# Exploring mutations in a minibinder against a tail fiber assembly protein

The target is a tail fiber assembly protein from Enterobacterales, possibly a single domain of it. Its binding site spans strands, helices and loops, with aromatic and other nonpolar side chains lying among charged ones.

Target sequence: METYSYSAATNAFYADSMRESYTHWPSDALEVSEDIFATYSGASPEGKVRVASKKGLPAWIDIPAPSPEEYRKQAEMKLSELITQANQEIQPLQYALELNMANDEEIQLYNAWRRYSVLLRRADISTAPNVEWPISPA

Starting minibinder, 65 residues: SPSPMSPEAPDLPARLVFLARKAPNRRKAMEAARELIQSGVDAGIDFDPERLMRLFEGKLDELEQ

Modelled complex:
């Protein structure tokens, strides 16, 4: 007969028959019914995540939305990445222009990337997660 | 001997034991186990898939006796 245990501390299920295979067995692990195991050990319902309830049993809760601060940090990281990309595209084009060796396509790309970089620095990241990002030239 | 799984994947042995009991035959059990283990690999869970498959095969041998 196979039995299963759940640990609130680890938010995980354990097979009792395989206890000796685990590096450490949580001291709070308690046997649960097969119905509880089958319900909560598989794929979560859409938009839900498994957590330990106050009673030490598994439960589903809604996945929390990112906080405003988390959204702002994500936007700051994206802005930094886009600026870095734009600088990498501008540098070789700038050399070609300075040496008077740029063709018409290179001149157009140079101007497009510089416009994009200006618009990036003007983006209002306080509107995260709904920032209006300028469209990249490439 | 070392643990069959990393600290981040304790559910997988229990889910495999459940599959071994519910599968209609060994061939179906092995296929379901491969799929479950692959899903853990695809999700980036840190564990040894070959070691876990060997433990699963041992469990099937026990159940058949």
């Amino acid at each position: 007969m196979e039995t299963y245990s759940y640990s609130a501390a680890t938010n995980a299920f354990y097979a009792d028959s395989m206890r000796e295979s685990y590096t450490h067995w949580p001291s709070d692990a308690l046997e649960v019914s097969e119905d509880i195991f089958a319900t909560y050990s598989g794929a979560s319902p859409e938009g839900k995540v498994r957590v330990a309830s106050k009673k030490g049993l598994p439960a589903w809760i809604d996945i929390p939305a990112p906080s405003p601060e988390e959204y702002r940090k994500q936007a700051e990281m994206k802005l930094s990445e886009l600026i870095t990309q734009a600088n990498q595209e501008i540098q070789p084009l700038q050399y070609a222009l300075e040496l008077n060796m740029a063709n018409d396509e290179e001149i157009q790309l140079y101007n497009a990337w510089r416009r994009y970089s200006v618009l990036l620095r003007r983006a209002d990241i306080s509107t995260a997660p709904n920032v209006e990002w300028p469209i990249s030239p490439a | 001997s070392p643990s069959p799984m990393s600290p981040e994947a304790p559910d997988l042995p229990a889910r495999l034991v459940f599959l071994a009991r519910k599968a209609p035959n060994r061939r179906k059990a092995m296929e379901a186990a491969r799929e479950l283990i692959q899903s853990g690999v695809d999700a980036g869970i840190d564990f040894d898939p070959e070691r876990l498959m060997r433990l699963f095969e041992g469990k099937l041998d026990e159940l058949e006796q």

All structures and binding effects described here are computed predictions, and none has been measured.

Initially, the binder's helix 1 supplies most of the interface. Its Ala14, Val17 and Phe18 cover a patch that includes target Tyr4, Phe13, Ala15 and Phe37, while its Asp11 pairs with target Arg50. Helix 3 reaches target Glu2 and Met18. Each variant is compared with the reference, meaning the best design so far. Mutations are always in the binder.

## Arg15 to Pro

Mutating Arg15 to Pro in helix 1 gives a predicted loss. Arginine hydrogen-bonds to the backbone of target Ser41, whereas proline meets target Ala65 in a different binding pose. Proline lacks the amide hydrogen that helices rely on and may distort this one. The starting design remains the reference.

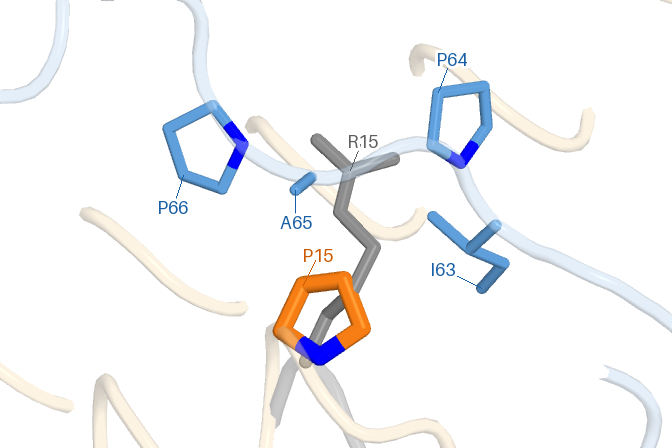
Arg15 to Pro, with the old binder laid onto the new pose: old side chain gray, new one orange, and target Ile63, Pro64, Ala65 and Pro66 blue. In every panel, a dashed line is a polar contact in that particular model; a bond that most other predictions lack is treated as absent in the text.

## Pro7 to Asn, Pro10 to Leu and Pro13 to Thr

Together, Pro7 to Asn, Pro10 to Leu and Pro13 to Thr come out ahead in the prediction and become the new reference. Pro7 had no stable partner, but Asn7 hydrogen-bonds to the backbone of target Asn11 and touches Ala12. Leu10 keeps proline's contacts with target Ala12 and Tyr14 and adds Tyr22. Thr13 only grazes target Tyr22, where proline rested against both it and Met18.

The added contacts or a more regular helix 1 could explain the gain, but no single mutation can take the credit.

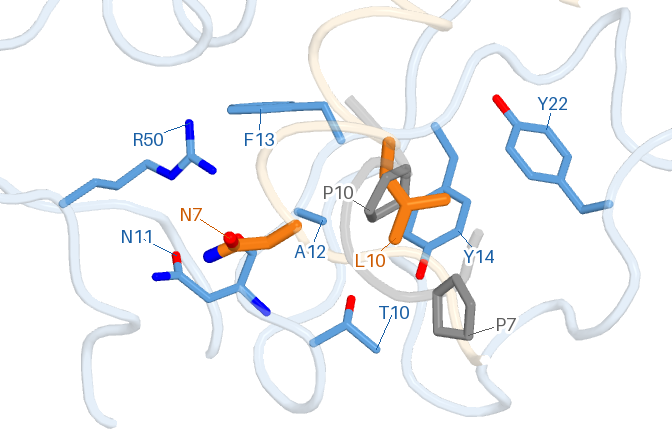
Pro10 to Leu and Pro7 to Asn near target Asn11, Ala12, Tyr14 and Tyr22.

## Arg51 to Lys

Arg51 to Lys, in helix 3, is predicted to be harmless but brings no advantage. The charge is preserved, and neither residue consistently reaches the target in these models. Arg51 stays.

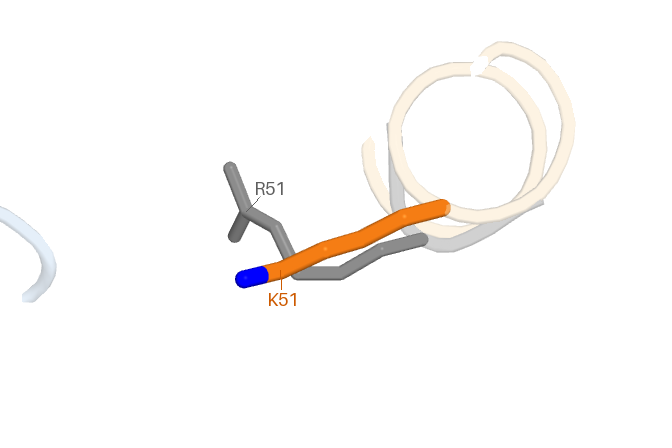
Arg51 to Lys, with no target residue close enough to draw.

## Arg21 to Asn

The predicted effect of Arg21 to Asn, in helix 1, is positive, and the mutation is carried forward. A long cationic side chain becomes short and neutral, yet both lie against target Glu2, so the contacts do not explain the gain.

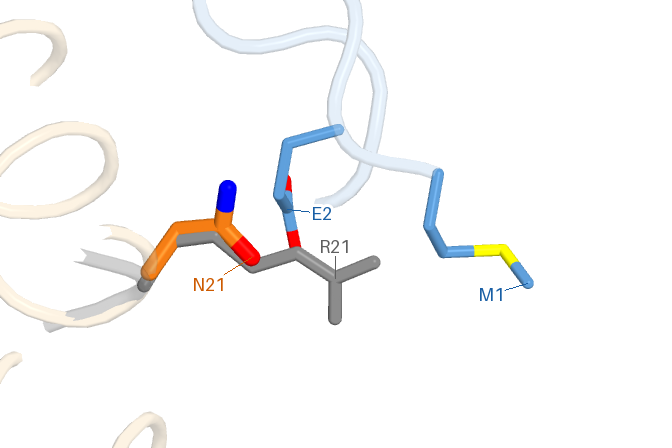
Arg21 to Asn beside target Met1 and Glu2.

## Asp11 to Lys, Phe18 to Arg and Lys59 to Tyr

Combining Asp11 to Lys, Phe18 to Arg and Lys59 to Tyr causes a large predicted loss, with no reliable placement of the binder. In the reference, Asp11 and Lys59 form salt bridges with target Arg50 and Glu2, respectively, and Phe18 lies against target Tyr4, Glu34 and Phe37. Removing those charge pairs and putting a charge on the aromatic patch could each contribute.

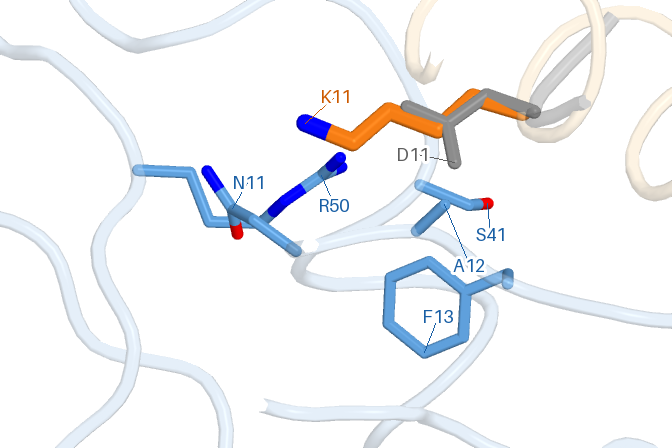
Asp11 to Lys, laid onto the reference pose near target Phe13 and Arg50.

## Leu10 to Arg, Phe18 to His and Lys59 to Met

With Leu10 to Arg, Phe18 to His and Lys59 to Met, the variant is a far poorer predicted binder, and its pose is uncertain. Leu10 and Phe18 both faced target aromatic rings, which may suit their more polar replacements badly. Methionine also cannot reproduce lysine's salt bridge to target Glu2.

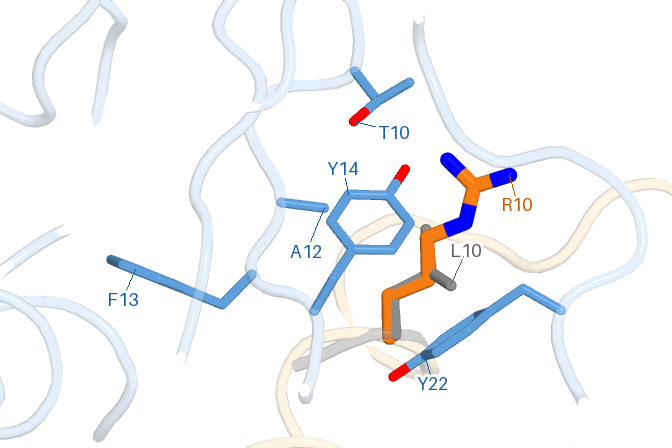
Leu10 to Arg, laid onto the reference pose near target Ala12, Tyr14 and Tyr22.

## Val17 to Tyr

Val17 to Tyr is predicted to be very harmful. Valine fits against target Glu2, Ala15 and Met18, while tyrosine retains only Ala15 and Met18. The ring may be too bulky for this spot on helix 1.

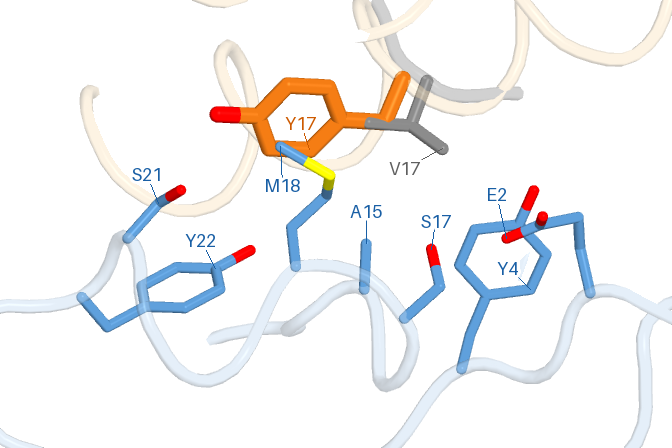
Val17 to Tyr among target Glu2, Ala15 and Met18.

## Val17 to Leu

Val17 to Leu comes out far behind in the prediction. Of valine's partners, leucine keeps only target Met18, and binder Lys59 loses its hydrogen bond to target Ser17. Hydrophobicity alone seems insufficient: valine's compact shape probably matters too.

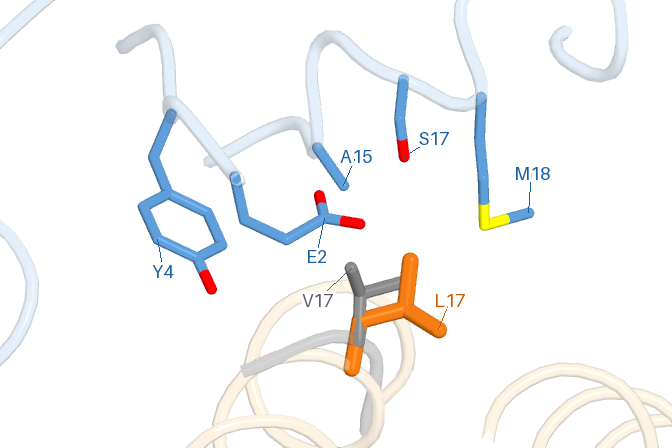
Val17 to Leu near target Ala15, Ser17 and Met18.

## Asn7 to Met

Changing Asn7 to Met leaves predicted binding about the same, so Asn7 is retained. Methionine touches target Asn11 and Ala12 but lacks asparagine's hydrogen bond to the target backbone. That bond may be dispensable, or the packing may compensate.

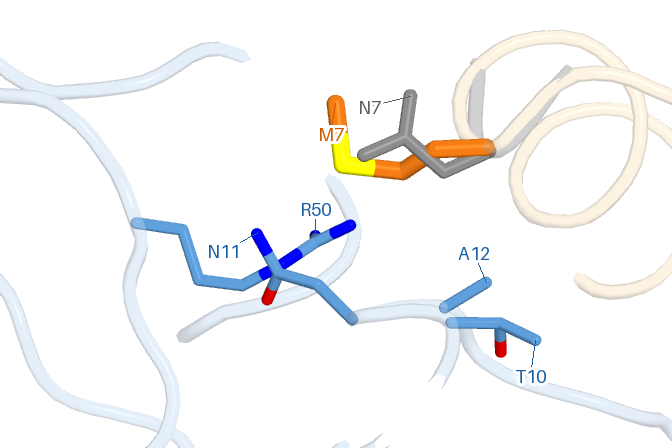
Asn7 to Met beside target Asn11 and Ala12.

## Asp11 to Gln, Ala14 to Leu and Arg15 to Asn

The predicted effect of Asp11 to Gln, Ala14 to Leu and Arg15 to Asn is strongly negative, and no dependable pose emerges. Glutamine lacks the charge that paired with target Arg50. Leucine may crowd target Phe13, Tyr14 and Phe37, and asparagine may fall short of target Ser41. These effects cannot be separated here.

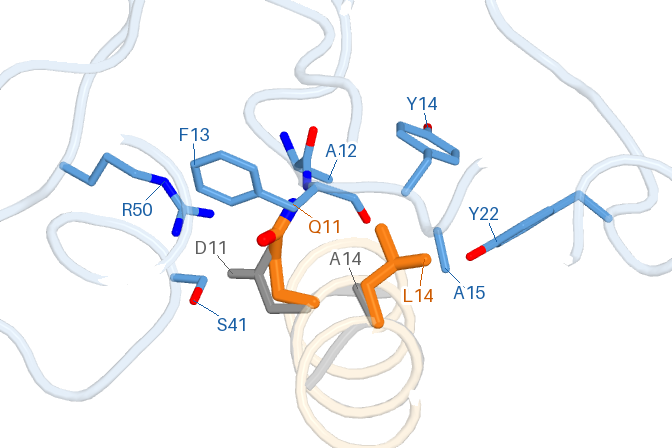
Ala14 to Leu and Asp11 to Gln, laid onto the reference pose near target Phe13, Tyr14 and Arg50.

## Leu10 to Tyr, Arg15 to Lys and Phe18 to Ile

Leu10 to Tyr, Arg15 to Lys and Phe18 to Ile jointly produce a large predicted loss, leaving the binder's position unresolved. The original residues met target Tyr14, Ser41 and Phe37, respectively, among others. Much of their general chemistry survives, so altered shapes, such as the missing flat ring at position 18, may be responsible.

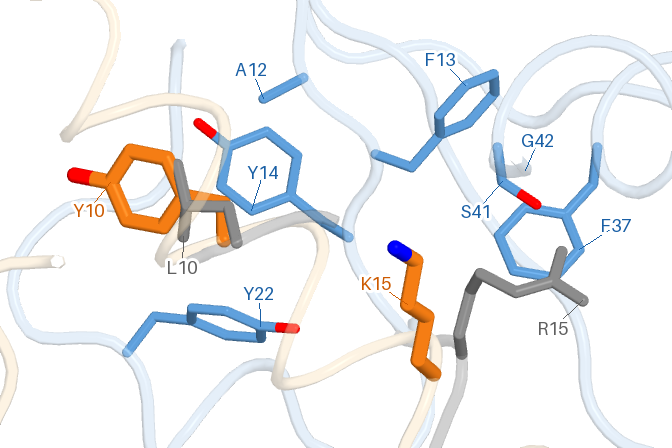
Leu10 to Tyr and Arg15 to Lys near target Tyr14, Tyr22 and Ser41.

## Asp11 to Glu

Asp11 to Glu makes a much poorer predicted binder. Glutamate preserves both the hydrogen bond to the backbone of target Phe13 and the salt bridge to target Arg50, but its neighbors shift. Binder Asn7 switches its hydrogen bond from target Asn11 to Tyr14, and binder Leu10 and Ala14 lose target Ala12 and Phe13, respectively. The extra methylene may keep the polar bonds at the expense of the surrounding fit.

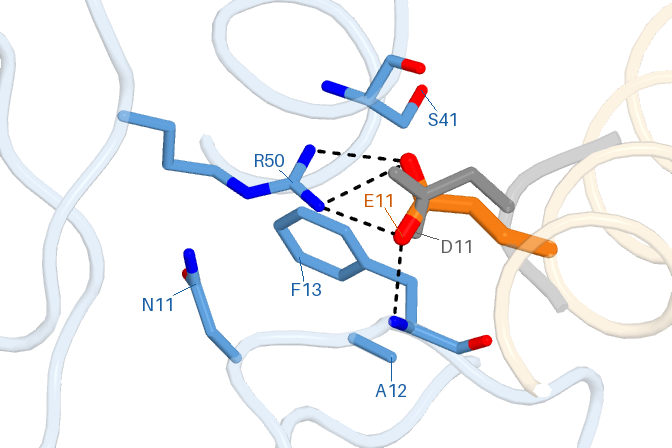
Asp11 to Glu beside target Phe13 and Arg50.

## Ala14 to Ile

For Ala14 to Ile, the predicted effect is strongly negative, with no trustworthy model of the complex. Alanine's methyl group nestles against target Phe13, Tyr14 and Phe37, where a larger side chain probably holds helix 1 off the surface.

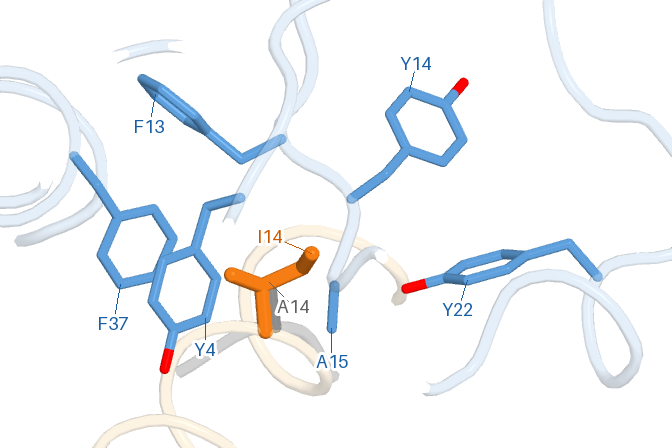
Ala14 to Ile, laid onto the reference pose among target Phe13, Tyr14 and Phe37.

## Val17 to Trp

Val17 to Trp falls far behind in the prediction. Tryptophan keeps target Ala15 and Met18 and hydrogen-bonds to target Ser17, but gives up target Glu2. Target Met18 also loses binder Leu55 while gaining binder Thr13. As with tyrosine and leucine, extra bulk appears to disturb the fit, even with a new hydrogen bond.

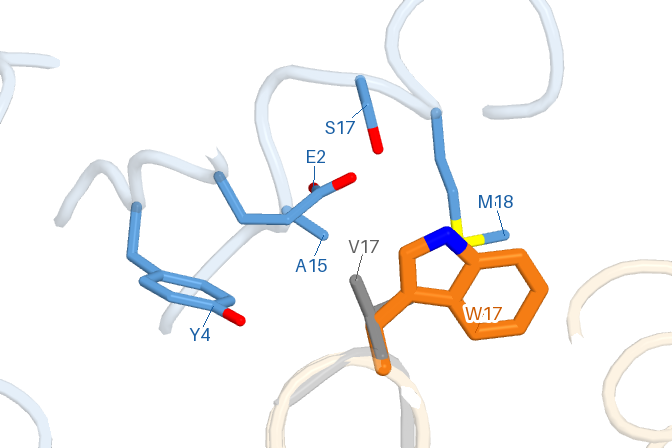
Val17 to Trp near target Ala15, Ser17 and Met18.

## Ala14 to Val

Ala14 to Val is predicted to be very harmful, and the binder cannot be placed reliably. Even this modest enlargement seems to exceed the room beside target Phe13, Tyr14 and Phe37. Valine, like isoleucine, also favors helices less than alanine does.

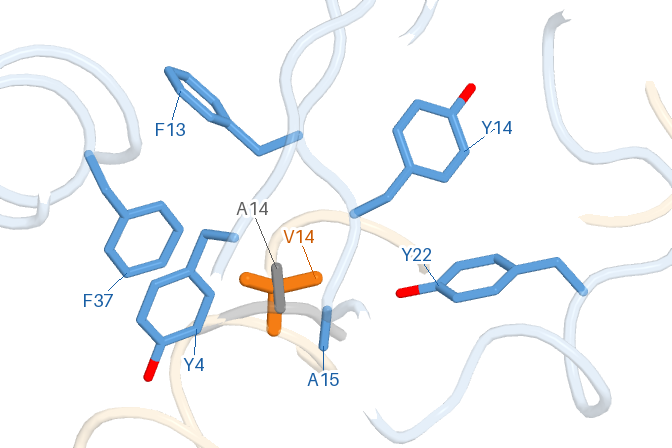
Ala14 to Val among target Phe13, Tyr14 and Phe37.

## Asp11 to Glu, Ala14 to Gly and Leu63 to Arg

The variant carrying Asp11 to Glu, Ala14 to Gly and Leu63 to Arg shows a large predicted loss and no settled pose. Glycine removes the methyl facing the target's aromatic patch, while Leu63, in helix 3, only brushed target Glu2. Since Glu11 is already unfavorable alone, the other mutations cannot be judged.

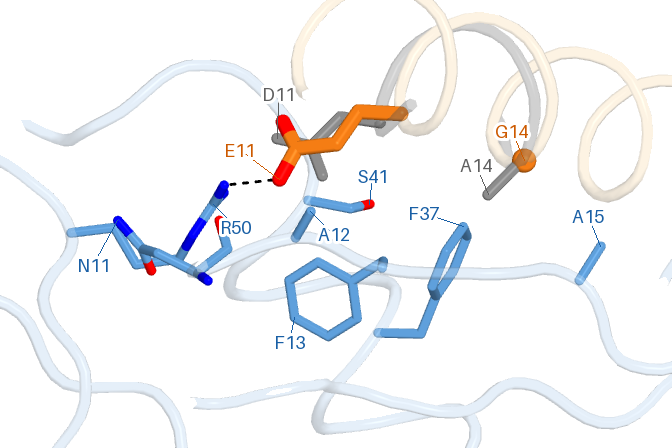
Asp11 to Glu and Ala14 to Gly near target Phe13, Phe37 and Arg50.

## Leu55 to Trp

In helix 3, Leu55 to Trp yields a far poorer predicted binder. Both residues touch target Met18, and binder Thr13 now does too, but binder Lys59 loses its hydrogen bond to target Ser17. The large ring may displace helix 3.

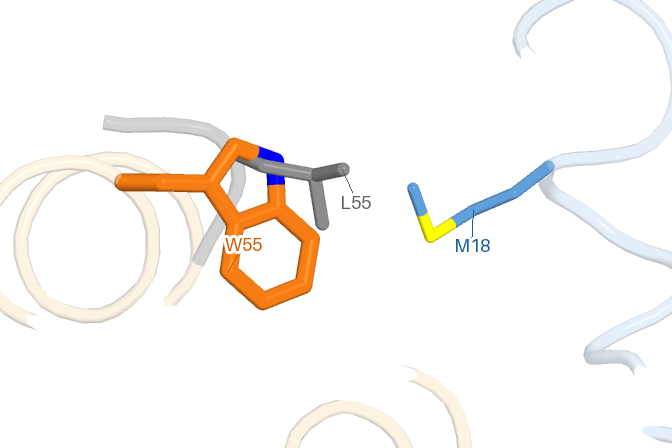
Leu55 to Trp beside target Met18.

## Thr13 to Pro

Thr13 to Pro restores the starting residue and gives a predicted gain, making this variant the reference. Where threonine skimmed target Tyr22, proline sits against target Met18, Ser21 and Tyr22. Binder Ala14 gains target Tyr4 and Ala15, binder Leu10 trades target Tyr22 for Thr10, and binder Arg15 releases target Ser41.

Proline's nonpolar ring seems to suit this surface, suggesting that the earlier triple mutation came out ahead despite Thr13.

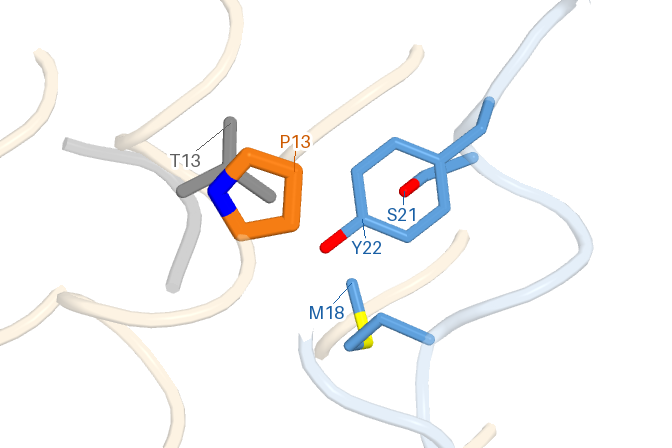
Thr13 to Pro beside target Met18, Ser21 and Tyr22.

## Asn7 to Glu, Leu10 to Thr and Pro13 to His

Asn7 to Glu, Leu10 to Thr and Pro13 to His come out far behind in the prediction. Glu7 touches target Thr10 but lacks the bond to target Asn11. The new threonine meets target Ala12, Tyr14 and Tyr22, and His13 hydrogen-bonds to that same Tyr22. Among other shifts, binder Ala14 loses target Tyr4 and Ala15, and binder Val17 trades target Met18 for Ala15. Disturbed central packing may outweigh the new contacts.

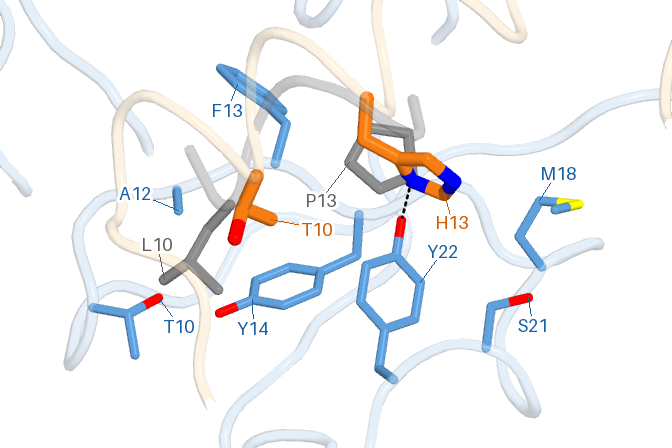
Leu10 to Thr and Pro13 to His near target Ala12, Tyr14, Met18 and Tyr22.

## The final design

Best design overall: SPSPMSNEALDLPARLVFLANKAPNRRKAMEAARELIQSGVDAGIDFDPERLMRLFEGKLDELEQ

It carries Pro7 to Asn, Pro10 to Leu and Arg21 to Asn, with proline back at position 13. It is a far better predicted binder than the start, and its interface is modelled with confidence.

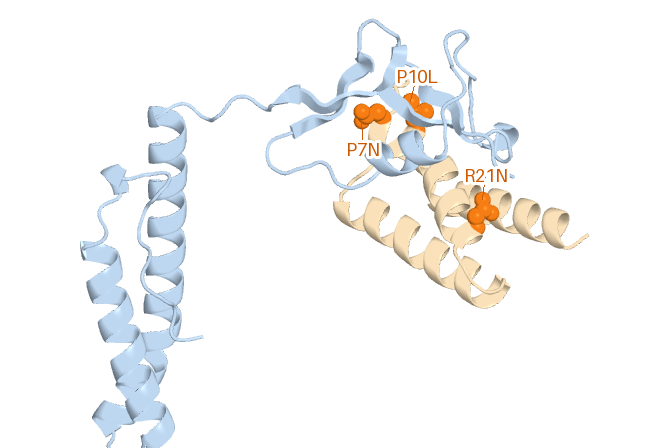
The final complex, with the target pale blue, the binder pale orange and side chains that differ from the start as orange spheres.

## What this target wants from a binder

The predictions favor a closely fitted helix 1. Binder position 11 suits aspartate, whose charge and length match target Arg50 and the Phe13 backbone. Pro13, Ala14 and Val17 supply compact nonpolar groups against the target's aromatic patch and Met18. Binder Phe18 covers target Tyr4 and Phe37 and appears worth keeping, although it is never mutated alone.

Around this core, binder position 7 accepts asparagine or methionine, position 21 favors asparagine over arginine, and Leu10 has support only as part of a combination. Binder Lys22 pairs with target Glu34. In the final model, helix 3 lays Arg51, Leu55 and Lys59 along target Ser17, Met18, Glu20 and Ser21.

The predictions argue against added bulk at binder positions 14, 17 and 55, a longer acid at 11, and proline at 15. They favor side chains that fit without displacing their neighbors.